# Fitting a nanobody to the helical surface of FliT

A surface of mixed charge poses a chemical problem: a side chain that attracts one residue may repel its neighbour, and any polar group that becomes buried must be compensated for the water it loses. The site studied here, on the flagellar protein FliT from Halomonas, was such a surface, with acidic, basic and hydrophobic residues interspersed along its helices. All structures and binding changes described below were computed rather than measured.

Target sequence: MTSLNRGERTVTPIDVLRRYERLCELTRVMRTRAQERAWDELIDLQVHYVESVEKLAKSEKGLSFDIAQAERKVELLEEILENDLEVRQHLVERREVLDRQMQGTRNRQSLEQAYGASGRQRSPIHEL

Starting nanobody sequence: QVQLVESGGGLVQAGGSLRLSCAASGYTYTIFAIGWYRQAPGKERELVAGIRIIDGSTYYADSVKGRFTISRDNAKNTVYLQMNSLKPEDTAVYYCAADTFRNEDELYWGQGTQVTVSS

Predicted complex (target, then binder):
């Protein structure tokens, strides 16, 4: 496995494909963490994912890929995007849960303010 | 940081066996692969065996195929190198290394463990 023998070298089309393979692996791990609801680890992984995408896009500028290399790149991109979509769906669901919890907190705080303990403020609307 | 701790090195007669262990801790969810490297005196460090975490696929250098076996336990934080039919040429410092997505193009290294095979 060439991934374990990486060192400082000039970037080639083969190196870029290895980086796409690595990025695909990262998205598989992110998908697993999302399925397991390991949110802190997922967020950490997502930061690295964004950084990796940016670095990869820069490193492939000006490179030419042969037909086999281009086909392999497409295969990897398809899986990366599929995994990214699933991860995003899990994150949307997580945000909706948090939003419901925050709405409940806001409602309790509004009620507590309306019925202030010392009677400093009173709202006449509470007679319903 | 990922931390790697090797154990299991020592002195062994030619034809004997040793089992090396590599225990990983810290940010282990970031590890793509774990490999064993070795460095004999005056030589460059070379990859001997590796295992990918996601699917368990393995790699072996030609010089060790059929004699060495890399594996991991079900807890996924420890990787083993079973070394059978050892030869004096296997004498080296053996290093565990982790390939992670937190450190592009560089590996996290263990401290190394000496393996000495006497004739």
């Amino acid at each position: 496995m060439t991934s374990l023998n990486r060192g400082e070298r000039t970037v080639t089309p083969i190196d870029v494909l290895r980086r796409y393979e690595r990025l695909c692996e990262l998205t598989r791990v992110m998908r697993t963490r999302a399925q397991e609801r390991a949110w802190d680890e997922l967020i950490d992984l997502q930061v690295h994912y964004v950084e990796s995408v940016e670095k990869l896009a820069k490193s492939e500028k000006g490179l030419s890929f042969d037909i086999a290399q281009a086909e392999r790149k497409v295969e990897l991109l398809e899986e990366i995007l599929e995994n990214d979509l699933e991860v995003r769906q899990h994150l949307v669901e997580r945000r909706e849960v948090l939003d419901r919890q925050m709405q409940g907190t806001r409602n309790r705080q509004s009620l507590e303010q309306a019925y202030g303990a010392s009677g400093r403020q009173r709202s006449p609307i509470h007679e319903l | 940081q990922v931390q790697l701790v090797e154990s299991g090195g020592g002195l062994v007669q030619a034809g004997g066996s040793l089992r090396l262990s590599c225990a990983a801790s810290g940010y282990t969810y970031t590890i793509f692969a774990i490999g064993w490297y070795r460095q004999a005196p005056g030589k460059e460090r070379e990859l001997v065996a590796g295992i990918r975490i996601i699917d368990g696929s393995t790699y072996y250098a030609d010089s060790v195929k059929g004699r060495f076996t890399i594996s991991r336990d079900n807890a996924k934080n420890t990787v083993y190198l079973q070394m059978n039919s050892l030869k004096p040429e296997d004498t080296a410092v053996y290093y565990c290394a982790a390939d992670t997505f937190r450190n592009e193009d560089e590996l996290y290294w263990g401290q190394g463990t000496q393996v000495t095979v006497s004739s």

Residues were numbered sequentially along each chain, not by an antibody scheme. Each mutant was made from, and compared with, the best design so far, called the template.

## 1. Serine 57 to aspartate and tyrosine 59 to histidine

Mutating serine 57 to aspartate and tyrosine 59 to histidine was predicted to be a roughly neutral change. Neither CDR2 position held a steady contact with FliT before or after. Elsewhere, binder Asp99 gained a salt bridge to target Arg6 while binder Asp105 lost one to target Arg19, perhaps an even trade. The starting design remained the template.

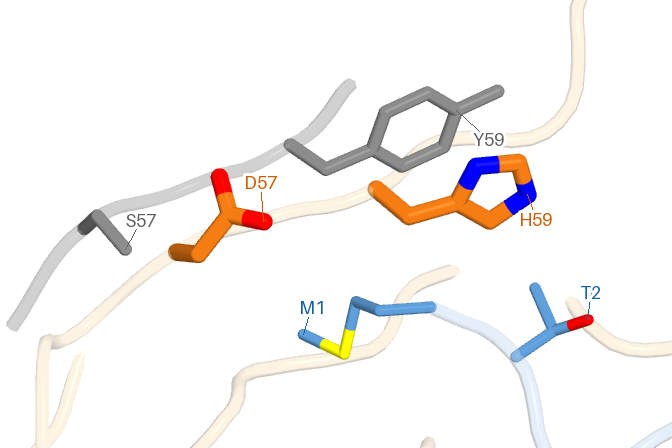
Serine 57 to aspartate and tyrosine 59 to histidine, with old side chains in gray, new ones in orange, and target Met1 and Thr2 in blue. The close-ups each come from a single predicted structure, whose polar contacts are dashed; the text counts only contacts that most of the models share.

## 2. Phenylalanine 32 to tyrosine

After mutation of phenylalanine 32 to tyrosine, predicted binding was better than that of the template. In CDR1, Phe32 had rested against target Glu25; tyrosine kept that contact and also reached target Ser3 and Arg22, while binder Asp99 gained a hydrogen bond to Ser3. Adding a hydroxyl probably suited these polar surroundings without sacrificing the packing of the ring. This mutant became the template.

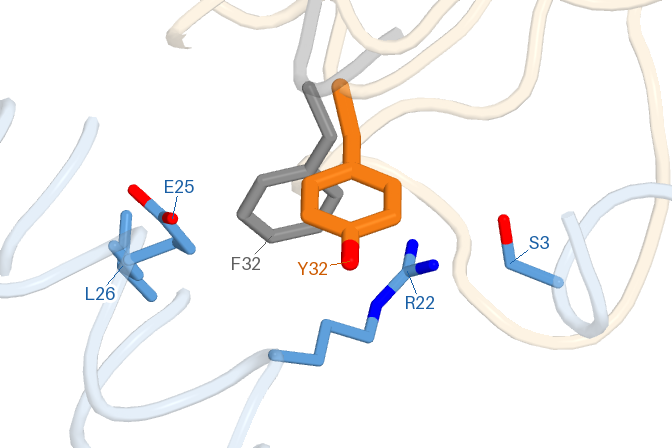
Phenylalanine 32 to tyrosine, with target Ser3, Arg22, Glu25 and Leu26.

## 3. Aspartate 99 to glutamate

When aspartate 99 was changed to glutamate, the computed affinity slipped. In CDR3, Asp99 had formed salt bridges with target Arg6 and Arg22. Glutamate kept the Arg22 bridge and bonded to the backbone of target Leu4, but lost the Arg6 bridge and the hydrogen bond to target Ser3. Binder Thr100 also lost its backbone hydrogen bond to Arg22. Since the charge was unchanged, the extra methylene probably disturbed a closely spaced network. Asp99 was retained.

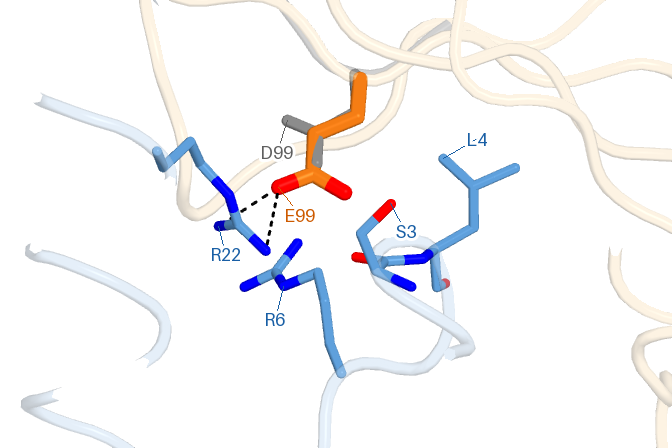
Aspartate 99 to glutamate, with target Ser3, Leu4, Arg6 and Arg22.

## 4. Glutamate 104 to lysine

Changing glutamate 104 to lysine was predicted to impair binding severely. This CDR3 glutamate had lain against target Arg22, with a hydrogen bond to target Ser52 and a backbone hydrogen bond to target Arg6. The mutant could not be placed reliably on FliT, so its contacts were unknown, but a positive charge near these arginines would plausibly be repelled. Glu104 stayed.

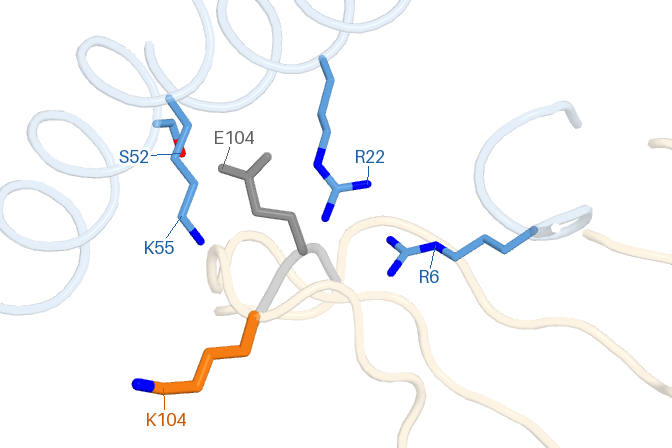
Glutamate 104 to lysine, superimposed on the template's pose, with target Arg6, Arg22, Ser52 and Lys55.

## 5. Phenylalanine 101 to asparagine

With phenylalanine 101 changed to asparagine, the nanobody was expected to bind far less tightly. The CDR3 ring had covered target Leu26, a hydrophobic spot amid the charges, and without it no dependable binding arrangement emerged. A small amide probably could not reproduce the broad, flat packing surface of the ring. The mutation was discarded.

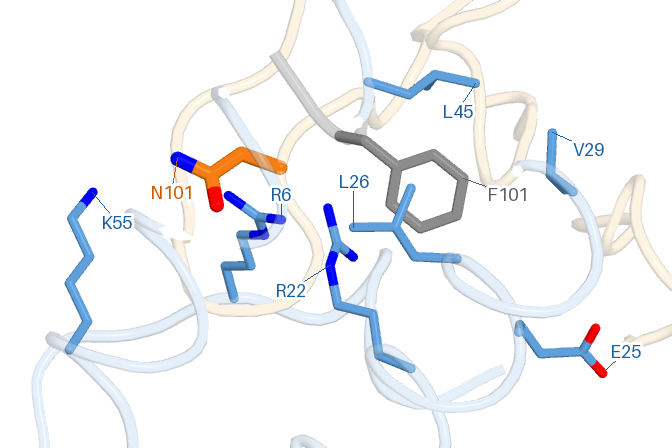
Phenylalanine 101 to asparagine, laid onto the template's pose, with target residues including Arg22, Glu25, Leu26, Val29 and Leu45.

## 6. Tyrosine 59 to leucine and phenylalanine 101 to glycine

For tyrosine 59 to leucine together with phenylalanine 101 to glycine, the computed verdict was much weaker binding. In this template Tyr59 had touched target Met1 and Phe101 had met target Leu26; the mutant's position on FliT was uncertain. Removing the side chain at 101 was a likely cause, given the asparagine result, but the two mutations were not separated. Neither was kept.

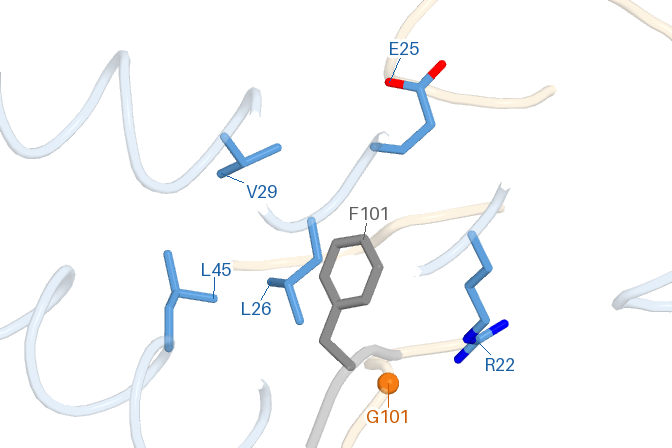
Phenylalanine 101 to glycine, laid onto the template's pose, with target Arg22, Glu25, Leu26, Val29 and Leu45.

## 7. Arginine 102 to leucine

Mutating arginine 102 to leucine gave what was predicted to be a worse binder. In CDR3, Arg102 had formed a salt bridge with target Asp44 and leaned on target His48. Leucine lost the bridge and only grazed the histidine, suggesting that this position benefited from both reach and positive charge. Arg102 was retained.

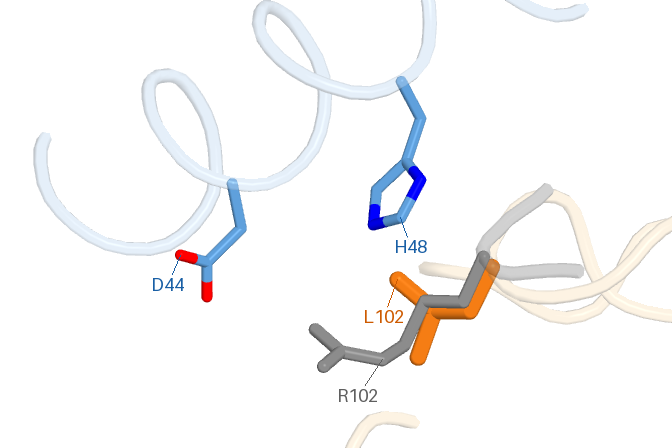
Arginine 102 to leucine, with target Asp44 and His48.

## 8. Leucine 107 to aspartate

After mutation of leucine 107 to aspartate, modelled binding was far worse than that of the template. Leu107, in CDR3, had packed against target Arg6. Although aspartate could in principle pair with an arginine, the mutant yielded no trustworthy complex. The leucine may have helped to shape its own loop, but its target contact alone did not explain so large a loss. The template was unchanged.

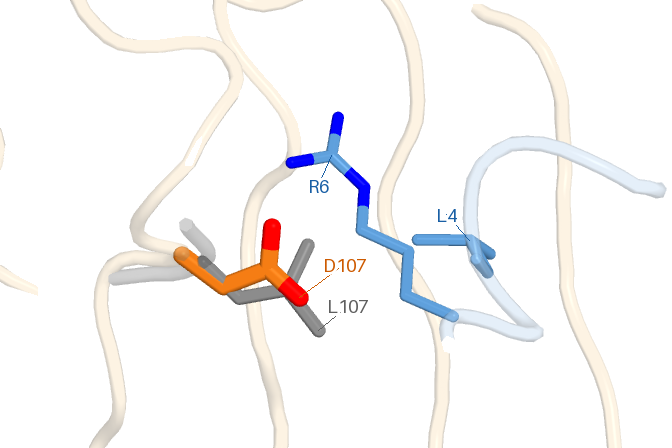
Leucine 107 to aspartate, superimposed on the template's pose, with target Leu4 and Arg6.

## 9. Arginine 52 to leucine and isoleucine 54 to glutamate

When arginine 52 was changed to leucine and isoleucine 54 to glutamate, the predicted affinity climbed. In CDR2, Arg52 had touched target Met1 and formed a salt bridge with target Glu25, whereas Leu52 had no stable partner. Glu54 packed against target Glu25 and Val29 as isoleucine had, but brought a like charge close to Glu25. These apparently unfavorable changes did not explain the gain, and neither mutation could be credited alone. Both entered the template.

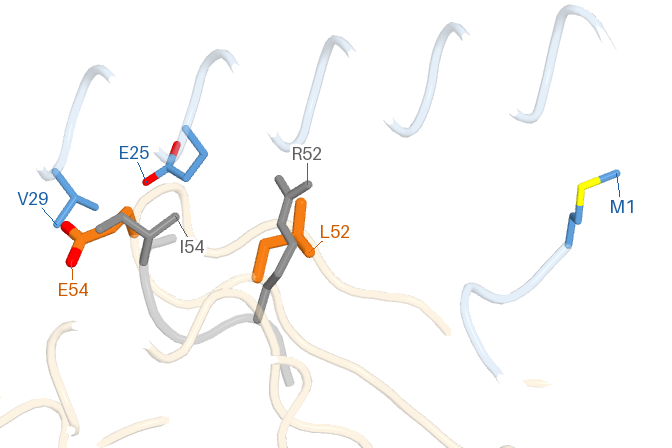
Arginine 52 to leucine and isoleucine 54 to glutamate, with target Met1, Glu25 and Val29.

## 10. Glutamate 54 to arginine

Changing glutamate 54 to arginine made little difference to predicted binding. Arginine replaced the like-charge approach to target Glu25 with a salt bridge and packed against target Arg28 instead of Val29; binder Asp55 also ceased to crowd Glu25. That better charge pairing brought no benefit suggested that the sign of the charge at 54 mattered little. Glu54 stayed.

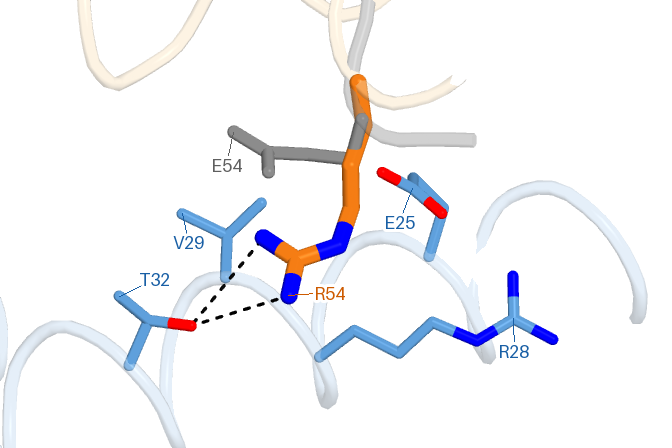
Glutamate 54 to arginine, with target Glu25, Arg28, Val29 and Thr32.

## 11. Phenylalanine 101 to methionine

With phenylalanine 101 changed to methionine, the nanobody was expected to bind much more weakly. In this template the ring lay against target Arg22, Glu25 and Leu26, while the mutant could not be positioned with confidence. Methionine is hydrophobic and fairly large, but flexible, so the site appeared to need a rigid aromatic shape beyond simple hydrophobicity. Phe101 was retained.

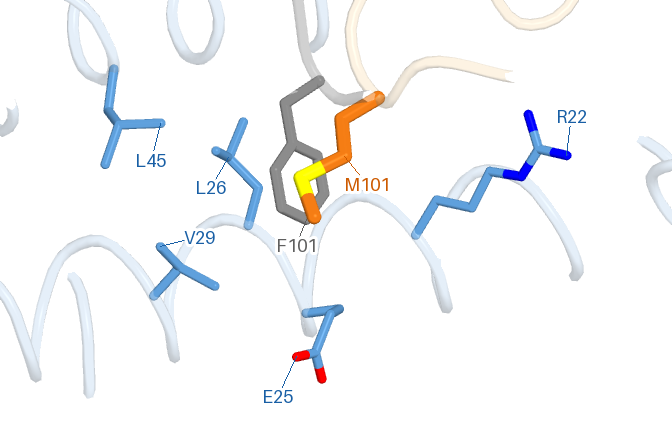
Phenylalanine 101 to methionine, laid onto the template's pose, with target Arg22, Glu25, Leu26, Val29 and Leu45.

## 12. Glutamate 54 to aspartate

For glutamate 54 to aspartate, the computed verdict was that binding held about steady. The shorter acid remained against target Glu25, still close to its charge, but no longer reached target Val29. Binder Asp55 meanwhile lost its own unfavorable approach to Glu25, which may have offset the missing contact. The template kept Glu54.

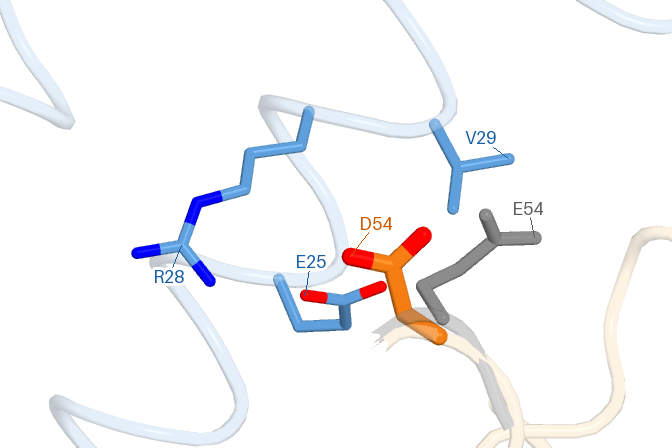
Glutamate 54 to aspartate, with target Glu25, Arg28 and Val29.

## 13. Leucine 107 to phenylalanine

Mutating leucine 107 to phenylalanine produced a poorer binder in the prediction. Leu107 now only brushed target Leu4, and phenylalanine made no lasting contact. Binder Asp99 lost its hydrogen bond to target Ser3, although binder Glu54 gained a backbone hydrogen bond to target Glu25. Together with the aspartate result, this hinted that leucine's size and shape supported CDR3. Leu107 stayed.

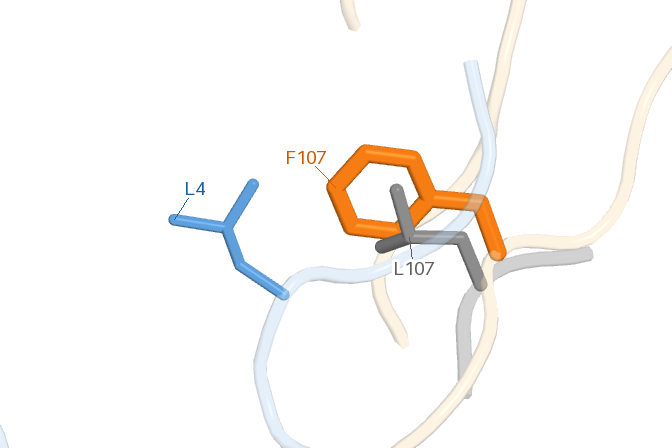
Leucine 107 to phenylalanine, with target Leu4.

## 14. Tyrosine 29 to asparagine

After mutation of tyrosine 29 to asparagine, predicted binding fell far below that of the template. In CDR1, Tyr29 had packed against target Glu41 and Leu45 and hydrogen-bonded to target Asp44. Asparagine still touched Glu41 and Leu45 but lost the bond. New contacts elsewhere, including salt bridges from binder Glu54 to target Arg33 and binder Asp105 to target Arg19, did not compensate. Tyrosine probably supplied both a broad surface and the reach to Asp44, and it was retained.

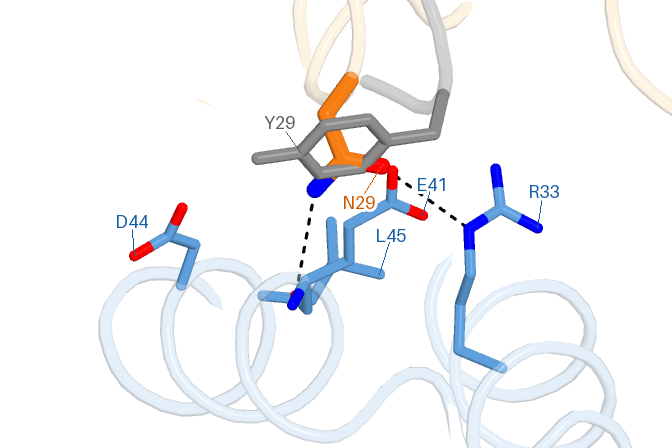
Tyrosine 29 to asparagine, with target Arg33, Glu41, Asp44 and Leu45.

## 15. Aspartate 55 to serine

When aspartate 55 was changed to serine, the modelled affinity rose. Asp55 had held a negative charge beside target Glu25, whereas serine hydrogen-bonded to that residue through both side chain and backbone. Nearby in CDR2, Leu52 now met Glu25, and Glu54 exchanged its like-charge approach to Glu25 for a backbone hydrogen bond while also touching target Arg28. Replacing a repelled acid with a neutral donor probably let the loop settle against the helix. This mutant became the template.

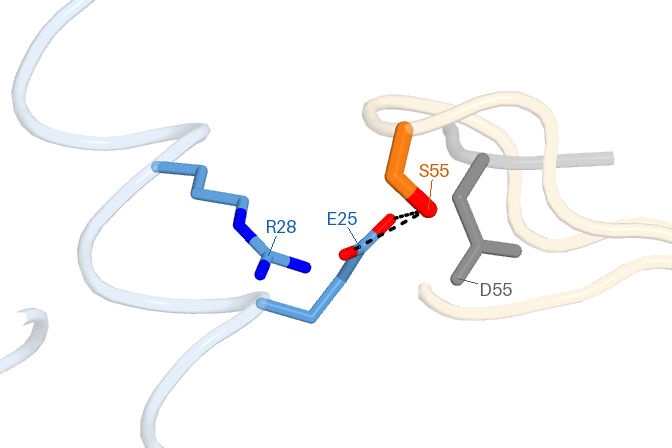
Aspartate 55 to serine, with target Glu25 and Arg28.

## 16. Glutamate 54 to valine

Changing glutamate 54 to valine was predicted to impair binding. Glu54 had spanned target Glu25, Arg28 and Val29, with a backbone hydrogen bond to Glu25 and a hydrogen bond to target Thr32. Valine kept only the packing against Glu25, and binder Leu52 lost contact with that residue. A short, branched hydrophobe seemed less suitable than a polar side chain, although arginine and aspartate had been tested on an earlier template. Glu54 was retained.

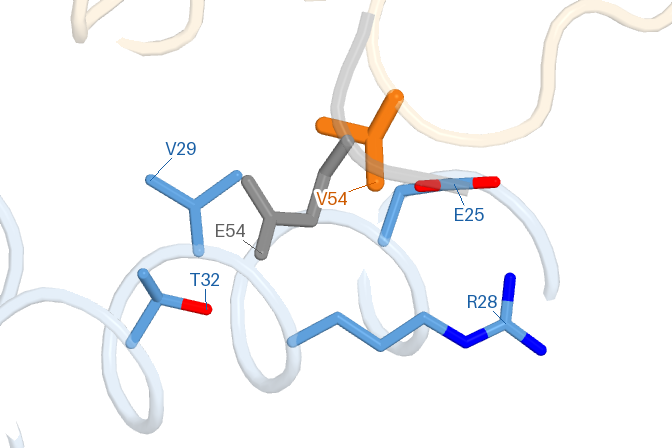
Glutamate 54 to valine, with target Glu25, Arg28, Val29 and Thr32.

## The resulting design and the preferences of FliT

The best design was mutant 15, which combined phenylalanine 32 to tyrosine, arginine 52 to leucine, isoleucine 54 to glutamate and aspartate 55 to serine. It was predicted to bind far better than the starting nanobody, and its interface was modelled with confidence.

Final sequence: QVQLVESGGGLVQAGGSLRLSCAASGYTYTIYAIGWYRQAPGKERELVAGILIESGSTYYADSVKGRFTISRDNAKNTVYLQMNSLKPEDTAVYYCAADTFRNEDELYWGQGTQVTVSS

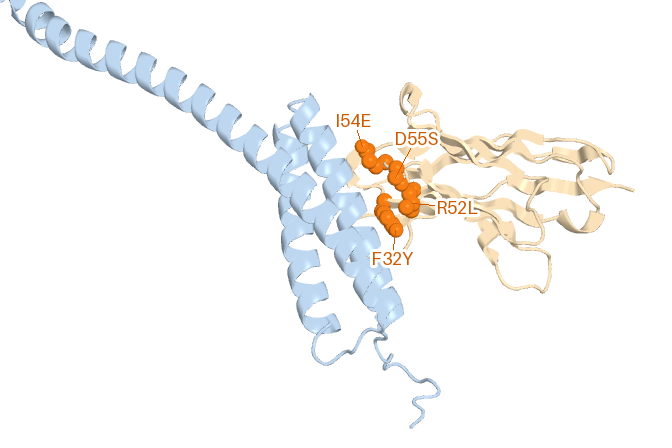
The whole final complex, with FliT in pale blue, the nanobody in pale orange and the side chains that differ from the start as orange spheres.

The predictions favored a binder anchored by aromatic rings: Phe101 over target Leu26, Tyr29 against target Glu41 and Leu45 with a hydrogen bond to Asp44, and Tyr32 beside target Arg22 and Glu25. Around these, they favored complementary charges of suitable length in CDR3, with Asp99 and Glu104 pairing with target Arg22 and Arg102 with target Asp44. In CDR2 they favored a small neutral donor at 55 facing target Glu25 and a polar side chain at 54, where either charge was tolerated; Leu52 was supported only in combination with Glu54.

The changes to avoid, on these predictions, were removing the ring at 29 or 101, lengthening the acid at 99, replacing the charge at 102 with a hydrophobe, reversing the charge at 104, and placing valine at 54 or an acid at 55. Leucine was also best left at 107, even though it made little contact with the target.